Residue replacements in a nanobody against a Bacillales protein acetyllysine N-acetyltransferase

The target was a protein acetyllysine N-acetyltransferase from Bacillales, possibly a single domain of the full protein. The site was a surface of helices and adjoining loops, largely charged or polar, with a small hydrophobic patch. All structures and outcomes described here were computational predictions, and none was verified by experiment.

Target sequence: MAIERLREWLLSSNNTVILTGAGMSTESGVPDFRSASGWWKQMDPRTVATTEALTDHYSLFHEFYKTRIENLEKVAPHEGHHILADWERRGLVSLIATQNVDGFHQLAGSQSVEELHGSIRSIRCHRCQQAAVMASFLNKASCAHCGGKLRPNVVLFGESLPQASWHRSMAAIKTAELVLVIGTSLEVYPVNQLPMMTTGKTVYINMDISQQTTPFDLTVRGKIKEVLQKLQI

Starting nanobody (VHH, 118 residues): QVQLVESGGGLVQPGGSLRLSCAASGFTFSDAYMNWYRQVPGQGLEWVTSINSRGNTYYADSVKGRFTVSRDNPKSTVSLQMNSLKPEDTGVYYCMAVDLSIGFVRHWGQGTQVTVSS

Backbone model:
């Protein structure tokens, strides 16, 4: 069975890298903003999470991110996040690369985490790039240094990925014996190219596998928390 | 120096109750995300419960309805009330803190033994 084969591969691998996306956190109550079920105020969040919205429609941009930040305080990592952290402590996982900005892998105790799209939990000025405190962003304050607009350290559409995190993730995947891709549709360039860079085995774990065209060595359909619990490692 | 000290473990019969405590020092406890884990011999750590800095609580499915986590920020303590204990709850219970103020700095306690046996 797929679960038994995945268990065998995970236990026999000397170098496993995990890539996670929004589906990893939906069971914690974090909406998947890349799907219609995650639309905010009946708008596609991909039009608000942009450099254009920041510069031209700041009140809308600010309200969107303020709402996301406040809602994150009401939810927490689920058992699946803690399972992945435990695998890392036991030497079964070398790195988690994540599209998620919620910090849930780290809250669950994972130490080797690359945030490919940045973090919603920290703030900077868009103009001068200096760090700012969360309270200043939430209150819609201007940058204390230059008067510019404050923003979360997330990667917006129109921006480059964090280069160090990208390169470390790419290097780790290229040498991995096993790559688990969990809870992502793989629709966002360039992160969607990472699984194809390994010469190792690839596994796709997602609630919906019907539209995935990337050839994986193994696919597992199911709720992420349940699949991870069934591995019993 | 940072220190987490668990207490309140012991031997209890099935159906009984225990209250664990974790006393913290050396960091800003009121900003910390607090967790309880447990370990049975030969197994990995099992997450049991968390409580965030605002007092919101989260539980593993296996303990929902039986366990209650709470925190007392003035005393820098987190507590775990364990009711309707089962033999499966036997293990070493660890307190873990994540300090969010300067990243995800993690601190672990030394653990306290809970044994549920007739």

Residues were numbered sequentially along each chain, without an antibody numbering scheme. In the starting model, binder Tyr33 from the first complementarity-determining region (CDR1) joined Leu100 and Phe104 from CDR3 around target Leu107. Binder Asn52, Asn56 and Tyr58 in CDR2 lay along the target segment from Glu73 to Ala76, while binder Arg106 in CDR3 met the target loop from Gly109 to Gln111. The nanobody framework also took part, contacting target Glu79, His82, Asp86, Arg89, Ala108 and Lys225. Each mutant was made from, and compared with, the best design up to that point, termed the working design.

Relative to the starting design, L100F in CDR3 seemed to strongly disfavor predicted complex formation. Binder Leu100 had rested against target Leu107, whereas the phenylalanine mutant could not be placed on the target with confidence. Both side chains are hydrophobic, so the larger, rigid ring may have been the wrong shape for this space. Leucine was retained.

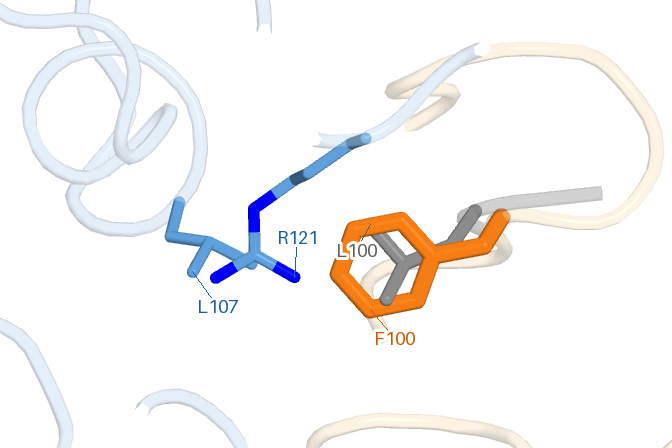
The L100F replacement near target Leu107 and Arg121, with the old side chain in gray, the new one in orange and target residues in blue. Each close-up shows one of several predicted models, with close polar atoms joined by dashes; a bond that most other predictions lack is treated as absent in the text.

The binder bearing Y33D in CDR1 was predicted to engage the target far less tightly than the working design. Binder Tyr33 had packed against target Leu107, and with aspartate no reliable binding arrangement emerged. A short, charged side chain would cover little of a leucine and is costly to remove from water, which probably accounted for the loss. The mutant was discarded.

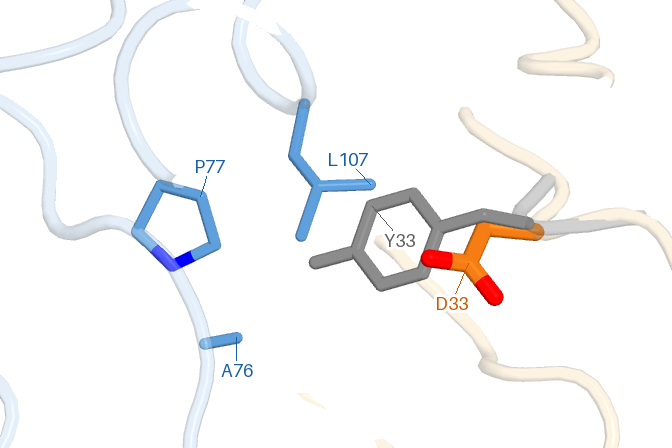
The Y33D mutant laid onto the earlier design's pose, beside target Ala76, Pro77 and Leu107.

R54L in CDR2 was a probable improvement in modelled binding. Binder Arg54 had only grazed target Glu73, whereas leucine packed against this helical residue. Although arginine and glutamate carry opposite charges, they had formed no salt bridge, and a compact hydrophobic side chain may have made better use of the nonpolar stem of the glutamate. This mutant became the working design.

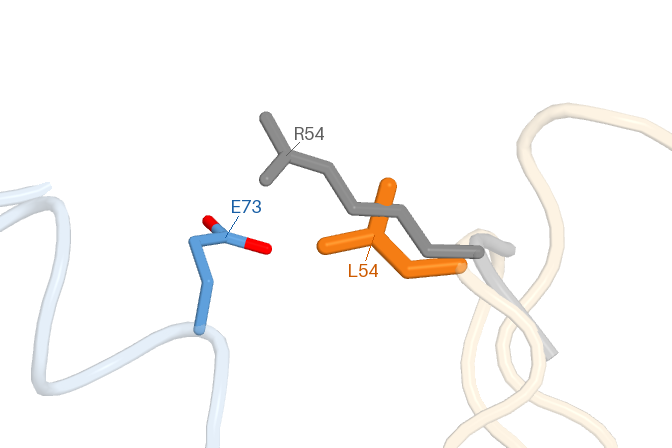
The R54L replacement beside target Glu73.

Compared with the new working design, S50Y in CDR2 appeared to make complex formation much less favorable in the model. Binder Ser50 had made only marginal contact with target His82, and tyrosine left the complex without a dependable pose. The small serine probably occupied a confined space that could not accept an aromatic ring, and it was kept.

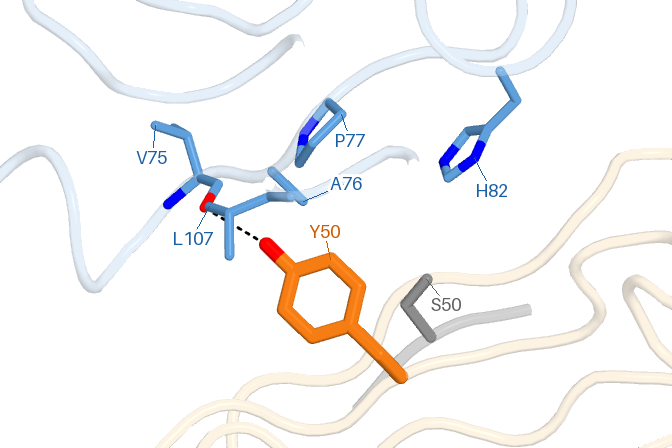
The S50Y replacement with target Val75, Ala76, Pro77, His82 and Leu107.

With Y33E in CDR1, the binder was expected to hold the target far more weakly. In the working design, binder Tyr33 contacted both Ala76 and Leu107 of the target, but the glutamate mutant had no well-defined placement. Glutamate reaches farther than aspartate and also fared very poorly, suggesting that a negative charge was ill suited to this nonpolar patch. The replacement was not adopted.

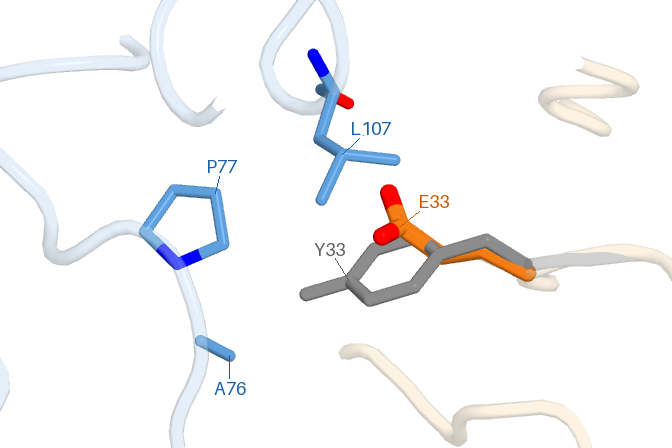
The Y33E mutant superimposed on the earlier design's pose, with target Ala76, Pro77 and Leu107.

Y33L at the same CDR1 position was a probable impairment of predicted binding. Leucine preserved the contact with target Leu107 but lost that with target Ala76, whose backbone gained a hydrogen bond to binder Tyr58. The penalty was milder than with either acidic residue. Hydrophobic character thus seemed to supply part of what the position needed, with a broad ring better able to span both target residues. Tyrosine stayed in place.

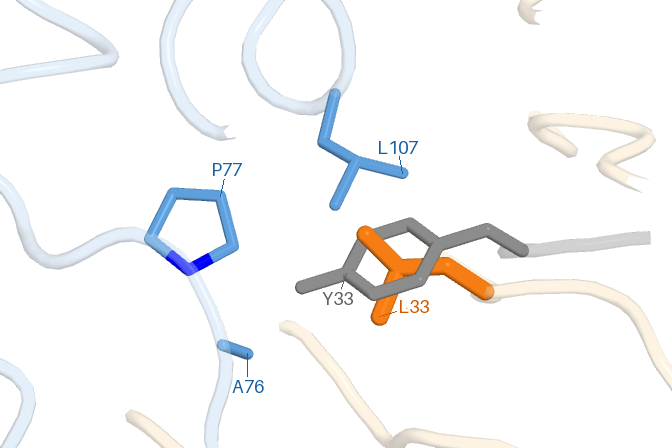
The Y33L replacement near target Ala76, Pro77 and Leu107.

Relative to the working design, F104L in CDR3 was computed to disfavor complex formation by a wide margin. Binder Phe104 had lain against target Gln106, Leu107 and Arg121, and with leucine the position of the nanobody became uncertain. Hydrophobicity alone was apparently insufficient, perhaps because a branched side chain could not reproduce the flat face of the ring. The mutant was set aside.

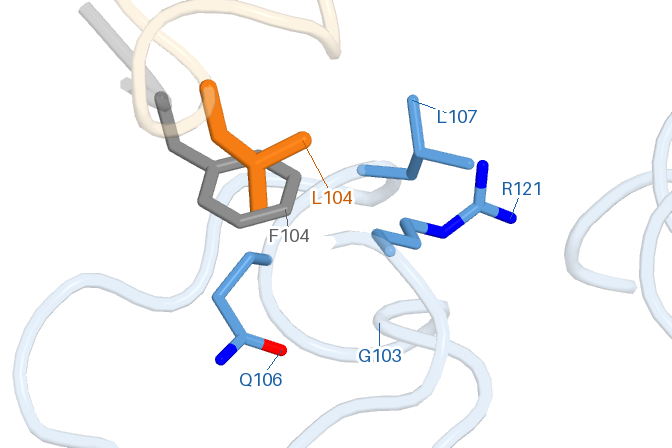
The F104L replacement with target Gly103, Gln106, Leu107 and Arg121.

The binder carrying F104D in CDR3 engaged the target much less tightly than the working design, according to the prediction. Aspartate still touched target Gln106 and formed a salt bridge with target Arg121, but the packing that phenylalanine had made on target Leu107 was gone. The new ion pair presumably could not repay the loss of hydrophobic contact. Phenylalanine was retained.

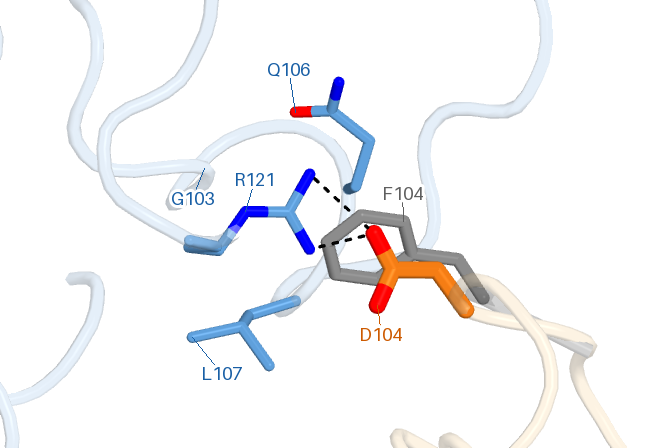
The F104D replacement with target Gly103, Gln106, Leu107 and Arg121.

V98A in CDR3 was a probable impairment of modelled binding, and a large one. Binder Val98 was another of the side chains touching target Leu107 in the working design, and the alanine mutant yielded no trustworthy complex. Removing two methyl groups may have opened a gap in this hydrophobic cluster. The working design was unchanged.

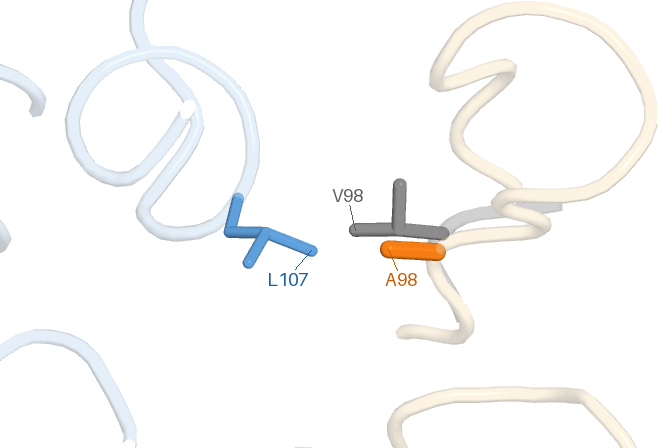
The V98A replacement beside target Leu107.

Together, V98T and L100F in CDR3 seemed to strongly disfavor predicted complex formation. Both original binder residues had contacted target Leu107, and the double mutant could not be positioned reliably. Threonine resembles valine in shape but brings a hydroxyl group into nonpolar surroundings. Its own effect could not be judged, however, because L100F alone had already been very damaging. Neither replacement was carried forward.

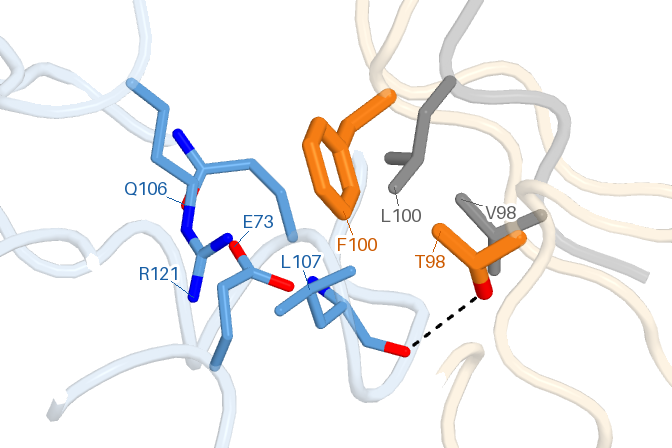
The V98T and L100F replacements with target Glu73, Gln106, Leu107 and Arg121.

The binder bearing Y33F in CDR1 and V98I in CDR3 was predicted to engage the target about as tightly as the working design. Phenylalanine kept the tyrosine's contacts with target Ala76 and Leu107 and added target Pro77, while isoleucine met target Leu107 as valine had. Elsewhere, binder Glu46 came close to the like-charged target Glu79. The result suggested that the tyrosine hydroxyl was dispensable and a slightly larger residue acceptable at binder position 98, although opposing effects could have cancelled. The pair was not adopted.

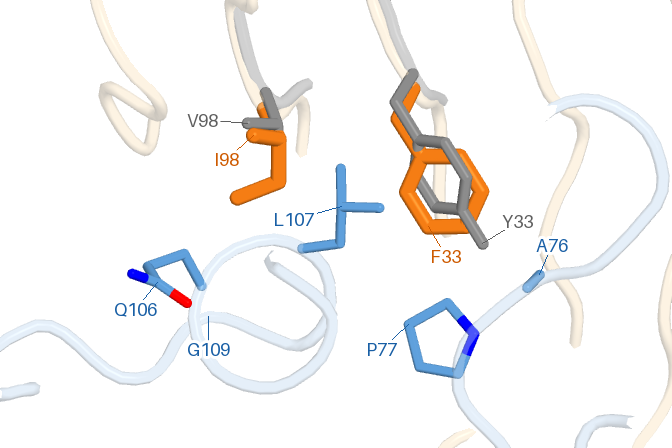
The Y33F and V98I replacements with target Ala76, Pro77, Gln106, Leu107 and Gly109.

D31E in CDR1 combined with V105R in CDR3 was a probable improvement in computed binding. Neither position made a persistent contact with the target before or after replacement, so the contacts did not explain the gain, and this mutant alone could not assign it to either change. Both replacements entered the working design.

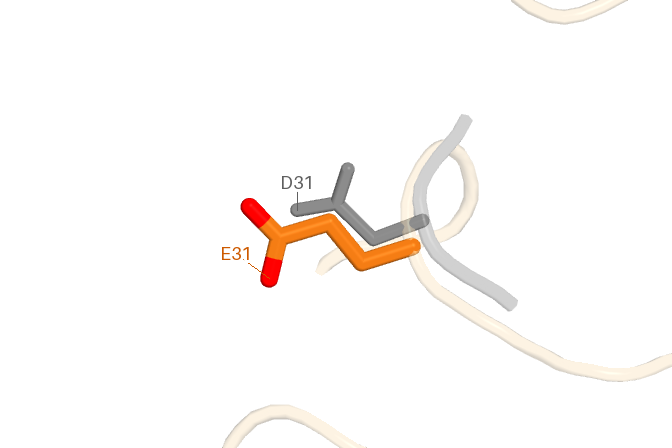
The D31E replacement, with no target residue near enough to be drawn.

Relative to that working design, R106Y in CDR3 seemed to strongly favor predicted complex formation. Binder Arg106 had packed against target Gly109 and Gln111 and formed hydrogen bonds with both, but it also lay near the positively charged target Arg89. Tyrosine kept the packing, extended it to target Gln106, and formed hydrogen bonds to the backbone of target Gln106 and Ser110. Binder Phe104 meanwhile lost its contact with target Arg121. Relief of charge repulsion and the new contacts were both plausible sources of the gain. This mutant became the working design.

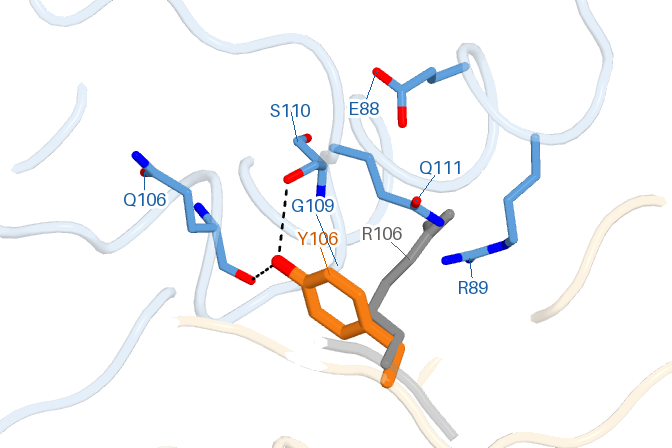
The R106Y replacement with target Glu88, Arg89, Gln106, Gly109, Ser110 and Gln111.

With F104Y in CDR3, the binder was expected to hold the target about as firmly as before. Tyrosine lay against target Gln106 and Leu107 just as phenylalanine had. Set beside the leucine and aspartate mutants, this pointed to the aromatic ring as the useful feature, with the hydroxyl making little difference. Phenylalanine remained in the working design.

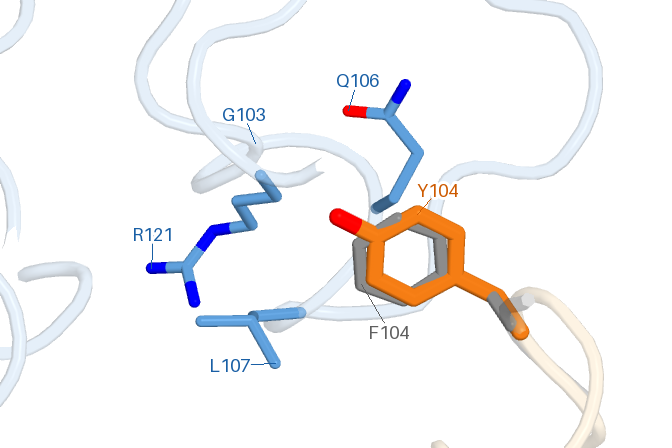
The F104Y replacement with target Gly103, Gln106, Leu107 and Arg121.

Y106L in CDR3 was probably neutral for modelled binding. Leucine still packed against target Gly109 and Gln111, but gave up the tyrosine's backbone hydrogen bonds and its contact with target Gln106, while binder Phe104 regained target Arg121. Since two quite different uncharged residues performed alike, the earlier gain may have owed more to removing a positive charge near target Arg89 than to specific hydrogen bonds. Tyrosine was kept.

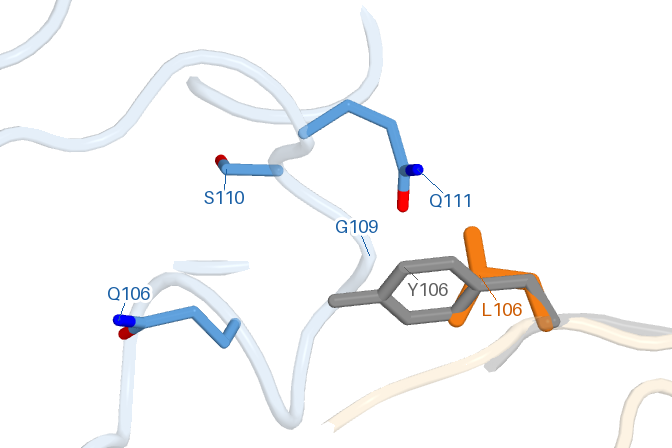
The Y106L replacement with target Gln106, Gly109, Ser110 and Gln111.

Compared with the working design, L100M in CDR3 appeared to leave predicted complex formation essentially unaffected. Methionine took over the leucine's contact with target Leu107. Its flexible, nonpolar chain could presumably adapt to a space that had not suited phenylalanine. The replacement was not carried forward.

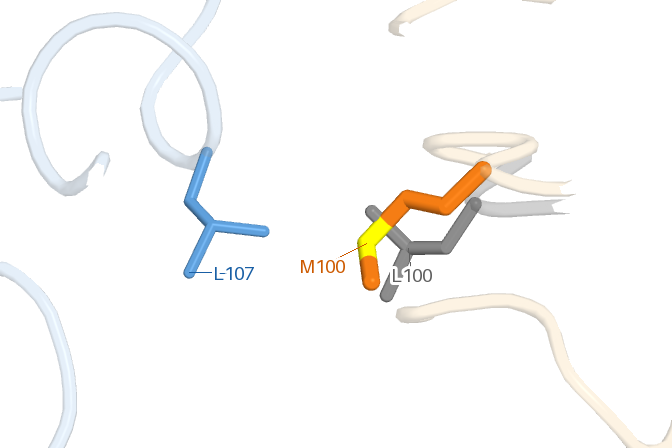
The L100M replacement beside target Leu107.

The binder bearing E31D, which restored the original CDR1 residue, was predicted to engage the target about as tightly as the working design. Neither acidic side chain had a lasting target contact. Because this mutant still carried binder Arg105, the earlier joint gain was most likely due to V105R, by a route the contacts did not reveal. Binder Glu31 was retained.

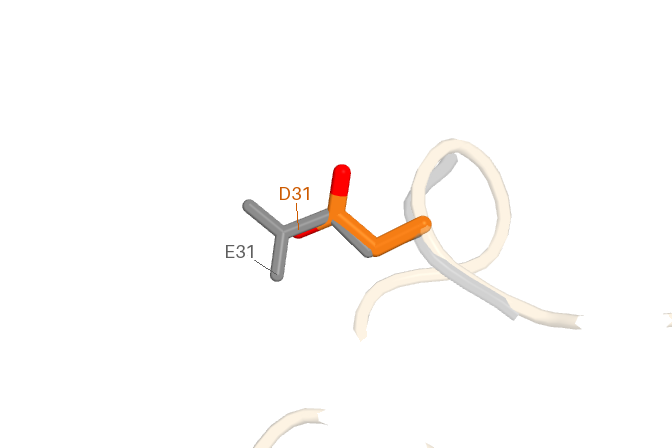
The E31D replacement, with no target residue close enough to be shown.

The best design overall carried D31E, R54L, V105R and R106Y. It was predicted to bind far better than the starting nanobody, and its interface was modelled with confidence.

Final sequence: QVQLVESGGGLVQPGGSLRLSCAASGFTFSEAYMNWYRQVPGQGLEWVTSINSLGNTYYADSVKGRFTVSRDNPKSTVSLQMNSLKPEDTGVYYCMAVDLSIGFRYHWGQGTQVTVSS

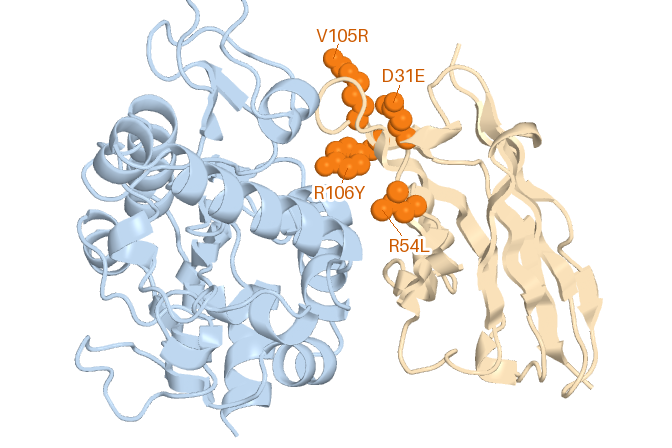
The whole final complex, with the target in pale blue, the binder in pale orange and the side chains that differ from the start as orange spheres.

Taken together, the predictions favored a closely fitted hydrophobic cluster around target Leu107. On the binder, this meant aromatic rings at positions 33 and 104, valine or possibly isoleucine at 98, and leucine or methionine at 100. They also favored uncharged tyrosine or leucine at binder position 106, against target Gly109 and Gln111, and leucine over arginine at binder position 54, beside target Glu73. Binder Arg105 appeared helpful without any steady contact.

Other binder residues supported the modelled interface from start to finish, although they were never varied. Binder Asn52, Asn56 and Tyr58 formed hydrogen bonds to the target backbone at Glu73 or Lys74. In the framework, binder Tyr37 and Trp47 met target His82, binder Leu45 met target Asp86 and Arg89, and binder Asp61 formed a salt bridge with target Lys225.

The predictions disfavored acidic residues or leucine in place of the rings at binder positions 33 and 104, even where a salt bridge resulted. They likewise argued against shrinking binder position 98 to alanine, introducing bulky rings at binder positions 50 and 100, and leaving a positive charge at binder position 106 near target Arg89.